A tyrosine on one of the helices of the albumin domain of human alpha-fetoprotein stood out in this binding site, with the tail of a 77-residue minibinder gathered around it. Every structure and effect described here came from computer prediction, and nothing was measured.

Target sequence: KYIQESQALAKRSCGLFQKLGEYYLQNAFLVAYTKKAPQLTSSELMAITRKMAATAATCCQLSEDKLLACGEGAADIIIGHLCIRHEMTPVNPGVGQCCTSSYANRRPCFSSLVVDETYVPPAFSDDKFIFHKDLCQAQGVALQTMKQEFLINLVKQKPQITEEQLEAVIADFSGLLEKCCQGQEQEVCFAEEGQKLIS

Starting binder: NEAARRVAREIISGARAGKRAYRRVFGDGDKEVLETFDAKANFFQRALDLPDLTDEQVSFIYFFRFFFPFPISLIGF

Predicted complex (target, then binder):
Amino acid sequence: KYIQESQALAKRSCGLFQKLGEYYLQNAFLVAYTKKAPQLTSSELMAITRKMAATAATCCQLSEDKLLACGEGAADIIIGHLCIRHEMTPVNPGVGQCCTSSYANRRPCFSSLVVDETYVPPAFSDDKFIFHKDLCQAQGVALQTMKQEFLINLVKQKPQITEEQLEAVIADFSGLLEKCCQGQEQEVCFAEEGQKLIS
Amino acid sequence: NEAARRVAREIISGARAGKRAYRRVFGDGDKEVLETFDAKANFFQRALDLPDLTDEQVSFIYFFRFFFPFPISLIGF
Repeated sequence: KYIQESQALAKRSCGLFQKLGEYYLQNAFLVAYTKKAPQLTSSELMAITRKMAATAATCCQLSEDKLLACGEGAADIIIGHLCIRHEMTPVNPGVGQCCTSSYANRRPCFSSLVVDETYVPPAFSDDKFIFHKDLCQAQGVALQTMKQEFLINLVKQKPQITEEQLEAVIADFSGLLEKCCQGQEQEVCFAEEGQKLIS
Repeated sequence: NEAARRVAREIISGARAGKRAYRRVFGDGDKEVLETFDAKANFFQRALDLPDLTDEQVSFIYFFRFFFPFPISLIGF
């Protein structure tokens, strides 16, 4: 009974992913894995979370009874890529502990991994949070990439950011775009409003 | 089992906040989606109401966390 209820919940949650979309799912993974592995580059974080979102979307097409097995197999592959990356250049002790765990224990280890407590955020530098007028013209994938870079930089600066704090920053980001893209002095506006967004 | 309980609490918190964020962005019209957030929260809350988690509950908590992160802040972003 519990297994059947859990399969049904997972399939129902897949319905939610289909409504919200793959970009939302990737962003969810970005926040989670930037907190767990802030030492990875933005490009690395975007690449691995893109794979996570794509495989989750693929598994969500399957019937209820095949969903968990699909997810477990996909997770093993993605974790394998992350652990190979760690072998090349160690990421952090938490990732290392998960990667040296038995094959069966890797998923639970990564799922339970907390914000990396060994990580010291860089000294604040506004060059990571400078928005440019190009943002006003960005569409599609280009806009999504710019938003993802902002999201990663924000979490790297504030790894303990809560969901409520992140929600507030995201709302302010929308207001910043609305305000700064209307006028003629967009670069000045972005410099001023960008500073407020992360302070 | 304390790590698994922490993860389950995070899933519950995310589901409740996710419902609010979804409603703010998309309104109340998609009742099945809104009820899915409730089903998520209720499912994991029932596990936390027990004094001990079974191995099957722990395994599913970690699986669910791995594949279904639903941070509320990102809805509509």

That tyrosine was target Y24. Elsewhere, phenylalanines from the binder's second and third helices lay against target residues such as L9, L16 and L68.

## Positions 69 and 75

The first variant changed P to E at position 69 and I to T at position 75, and its predicted binding was judged equivalent to that of the start. In the binder's tail loop, P69 had rested against target A28 and F29, while E69 found no lasting partner. Binder I75 had met target L20 and Y24, while the smaller T75 only grazed L20. The contacts did not explain why losing this packing cost so little. The start remained the running best.

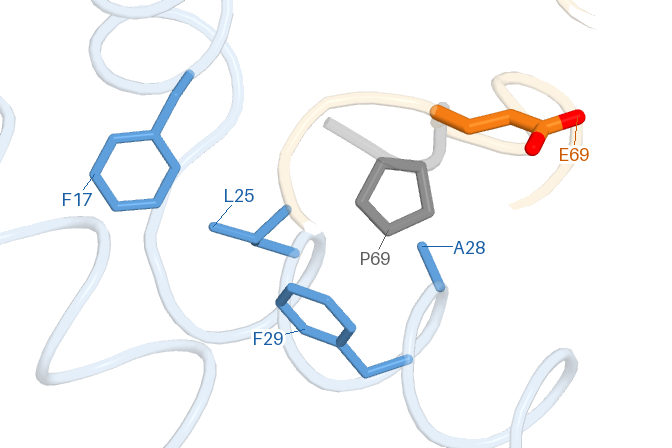
P to E at binder position 69, with the old side chain in gray, the new one in orange, and target F17, L25, A28 and F29 in blue. Throughout, dashed lines are the polar contacts of just the one model drawn; the text goes by what most predictions agree on, which may be fewer bonds.

## Positions 57 and 69

With Q to L at position 57 and P to M at position 69, modelled binding was on par with the running best. Binder position 57, in the third helix, lost its contact with target Y2, and M69 did not take up the proline's place against target A28 and F29. Neither change was kept.

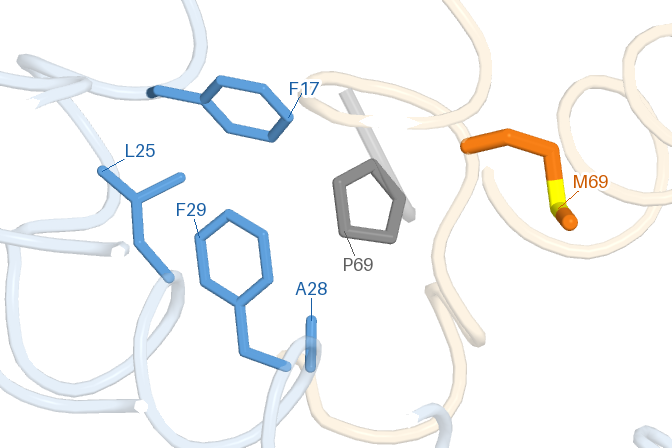
P to M at binder position 69, beside target F17, L25, A28 and F29.

## Position 6

Against the running best, R to K at position 6 tied on predicted affinity. In the binder's first helix, R6 had made a hydrogen bond to the backbone of target S112, whereas lysine made no stable contact. The bond appeared dispensable, but with nothing gained, R6 stayed.

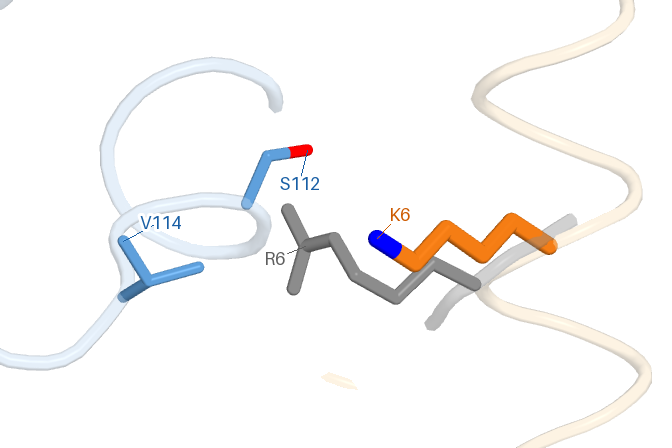
R to K at binder position 6, near target S112 and V114.

## Position 2

The variant with E to K at position 2 was expected to keep the affinity of the running best. Neither side chain engaged the target from this spot in the first helix, which probably explained why reversing the charge mattered so little. The change was dropped.

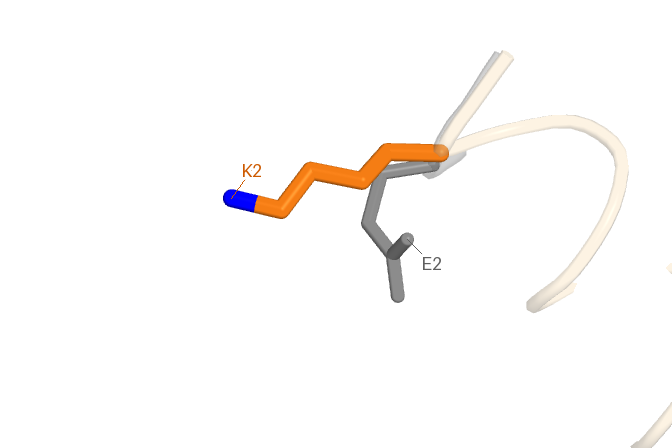
E to K at binder position 2, with no target residue close enough to draw.

## Position 59

When S to R at position 59 was compared with the running best, its predicted binding was judged better. The serine, in the third helix, had no regular partner on the target. Arginine lay against target L68 and E72 and formed a salt bridge with E72. Its long chain and charged tip plausibly suited a patch where a greasy residue sat beside an acidic one. This variant became the running best.

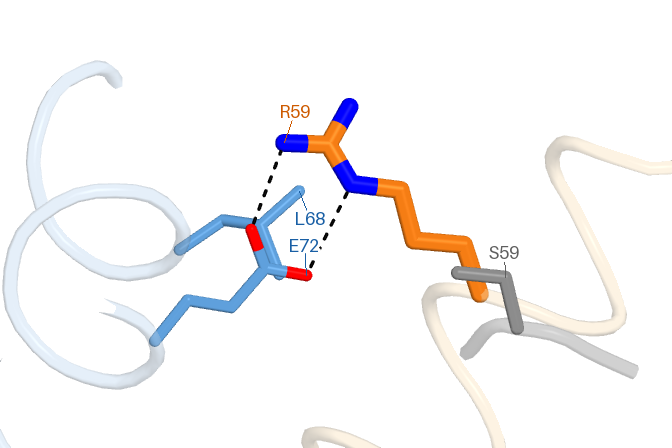
S to R at binder position 59, with target L68 and E72.

## Position 22

For Y to H at position 22, computed binding was level with the running best. Both rings only brushed target L20 from the first helix, so there was probably little to gain or lose. The binder kept Y22.

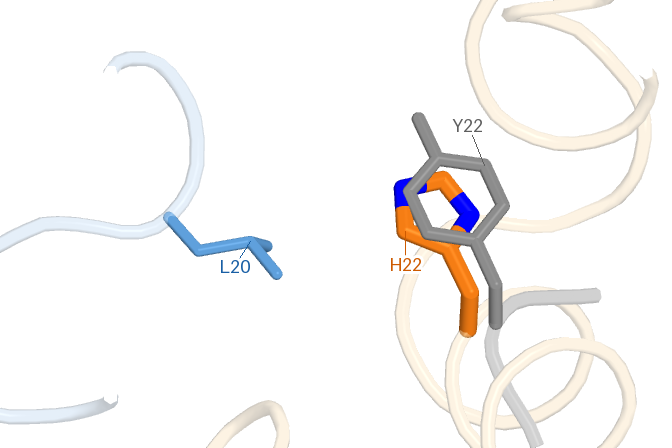
Y to H at binder position 22, beside target L20.

## Position 30

Changing D to W at position 30 produced a tie in predicted affinity. Binder D30, in the loop after the first helix, had leaned on target K19 and formed a salt bridge with it. Tryptophan gave up that pairing and, for all its bulk, only skimmed target K19 and L20. A new salt bridge between binder R20 and target E164 may have compensated. The change was not carried forward.

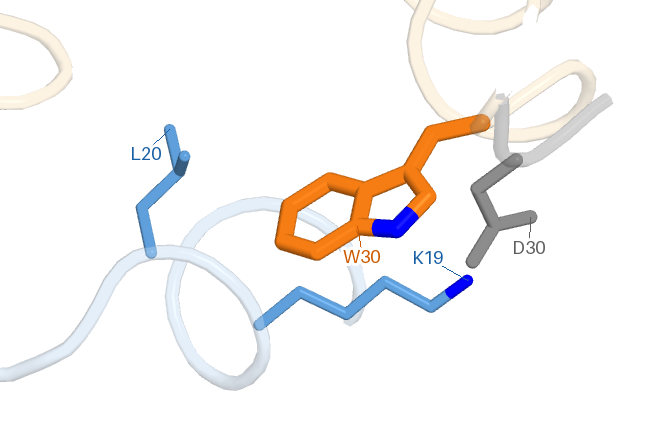
D to W at binder position 30, near target K19 and L20.

## Position 40

The variant with K to Q at position 40 was predicted to gain affinity. In the second helix, lysine had rested against target L9, while glutamine made a hydrogen bond to target S13. That bond may have helped, as may removing a positive charge from a largely greasy stretch of the interface. Binder Q40 joined R59 in the running best.

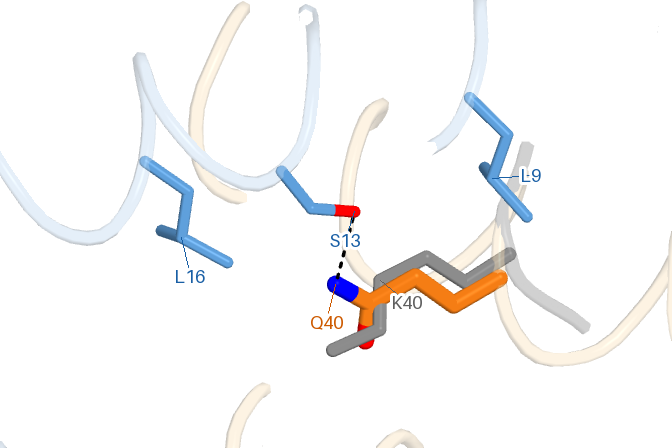
K to Q at binder position 40, with target L9, S13 and L16.

## Position 70

Set against the running best, F to I at position 70 was judged equivalent in modelled binding. In this comparison, the tail's phenylalanine made only glancing contact with target A32 and E163, and isoleucine did much the same with target Y24 and E163. One loosely seated hydrophobic side chain seemed as useful as the other, and the running best was unchanged.

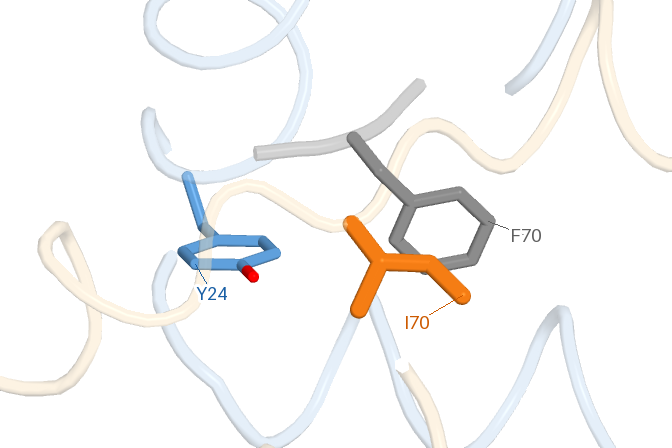
F to I at binder position 70, beside target Y24.

## Positions 67 and 72

With F to M at position 67 and I to P at position 72, predicted binding was slightly stronger than that of the running best. At the end of the third helix, binder F67 had touched target A56, C59, G71 and A74, of which methionine kept only A56. In the tail, position 72 moved from target Y24 to target E163.

Proline may have stiffened the loop, or flexible methionine may have let its neighbors settle, but neither change was tested alone. Both were carried forward.

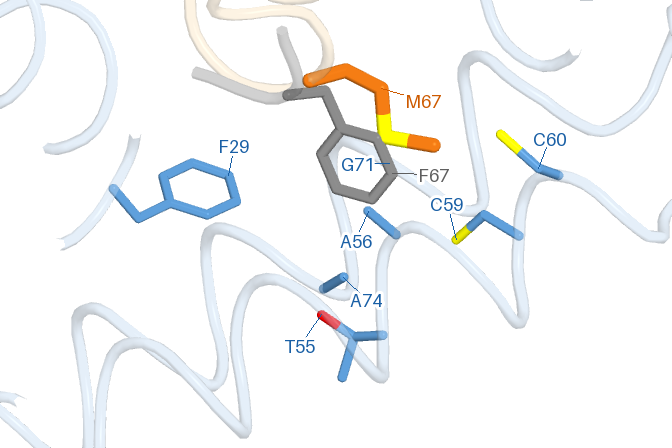
F to M at binder position 67, among target residues including A56, C59, G71 and A74.

## Positions 33 and 40

Together, V to A at position 33 and Q to I at position 40 tied with the running best on computed affinity. In the second helix, alanine loosened the valine's hold on target L16 and K19. Isoleucine exchanged the hydrogen bond to target S13 for light contact with target L9, S13 and L16. The two changes could have been neutral or could have cancelled out, and the pair was set aside.

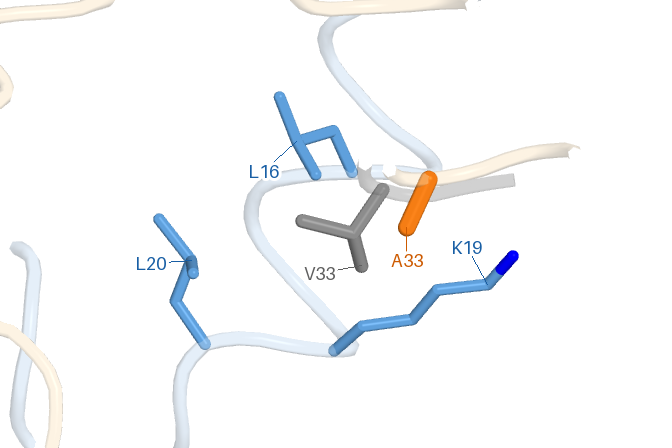
V to A at binder position 33, near target L16, K19 and L20.

## Positions 40 and 70

The variant combining Q to I at position 40 with F to I at position 70 was expected to gain a little affinity. Binder I40 again traded the hydrogen bond for faint contact with target L9, S13 and L16. Binder F70, which in this running best lay against target L16, F17, L20 and Y24, gave way to an isoleucine that kept only F17.

These local contacts did not explain the gain, although binder F37 newly reached target L20 and binder F68 reached target C60. Each change had appeared in an earlier tie, so the benefit may have depended on the surrounding sequence. Both entered the running best.

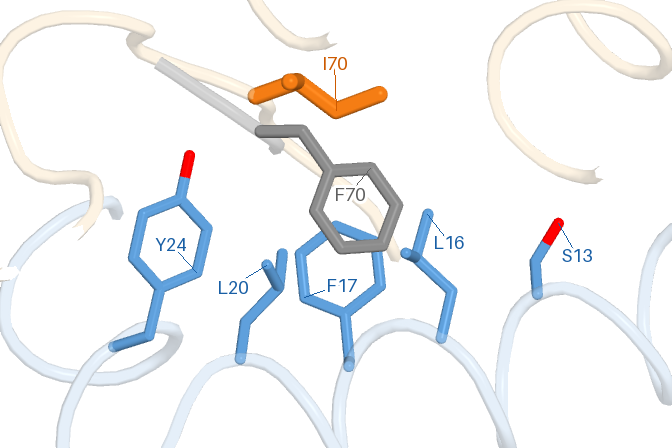
F to I at binder position 70, with target S13, L16, F17, L20 and Y24.

## Position 60

Predicted binding for F to D at position 60 was judged equivalent to that of the running best. From the third helix, phenylalanine had covered target S6, L9 and A10. Aspartate instead sat against target Y2 and made hydrogen bonds to it and to target S6. Those polar bonds perhaps made up for the lost packing. The binder kept F60.

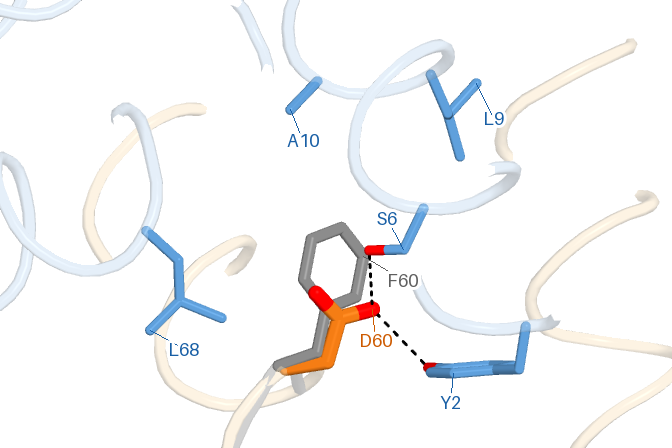
F to D at binder position 60, with target Y2, S6, L9, A10 and L68.

## Positions 40 and 71

With I to L at position 40 and P to D at position 71, modelled binding was on par with the running best. Leucine sat more firmly on target L9 than isoleucine had. In the tail, aspartate preserved the backbone hydrogen bond to target Y24, but lost the proline's packing against target Y24 and A28 and brought a negative charge close to target E163. A gain at one site may have masked a loss at the other. Neither change was kept.

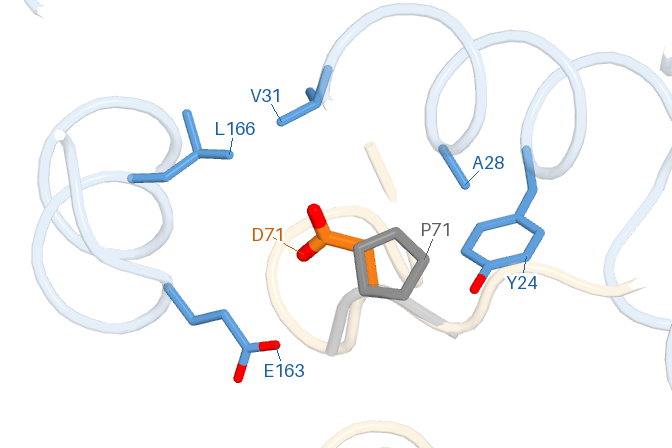
P to D at binder position 71, near target Y24, A28, V31, E163 and L166.

## What the predictions favored

The best design overall carried I40, R59, M67, I70 and P72. Its predicted binding was far better than that of the start, and its interface was modelled with confidence.

Final binder: NEAARRVAREIISGARAGKRAYRRVFGDGDKEVLETFDAIANFFQRALDLPDLTDEQVRFIYFFRFMFPIPPSLIGF

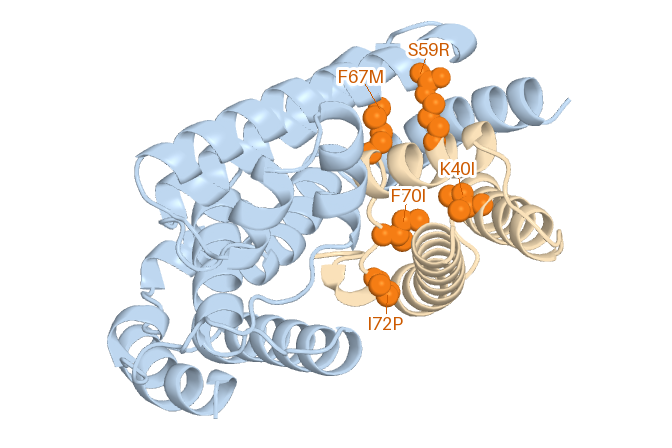
The whole final complex, with the target in pale blue, the binder in pale orange, and side chains that differ from the start as orange spheres.

The predictions favored a broad hydrophobic face. Binder F37, F43, F63, F64 and F68 covered the target's helices, while L74 and F77 extended the packing to target L151. In the same tail, binder P71 and S73 made hydrogen bonds to target Y24 and E163, respectively. None of these residues was changed on its own, so their importance was inferred from the structures.

The clearest preferences were for a long, positive side chain at binder position 59, able to reach target E72, and an uncharged one at position 40, where a hydrogen bond seemed optional. The pairs M67 with P72 and I40 with I70 each added a slight predicted gain.

The main things to avoid were lysine at position 40 and a side chain as short as serine at position 59. Extra bulk at position 30, a reversed charge at position 2, and variants with acidic residues at positions 60, 69 or 71 were tolerated but offered no predicted benefit.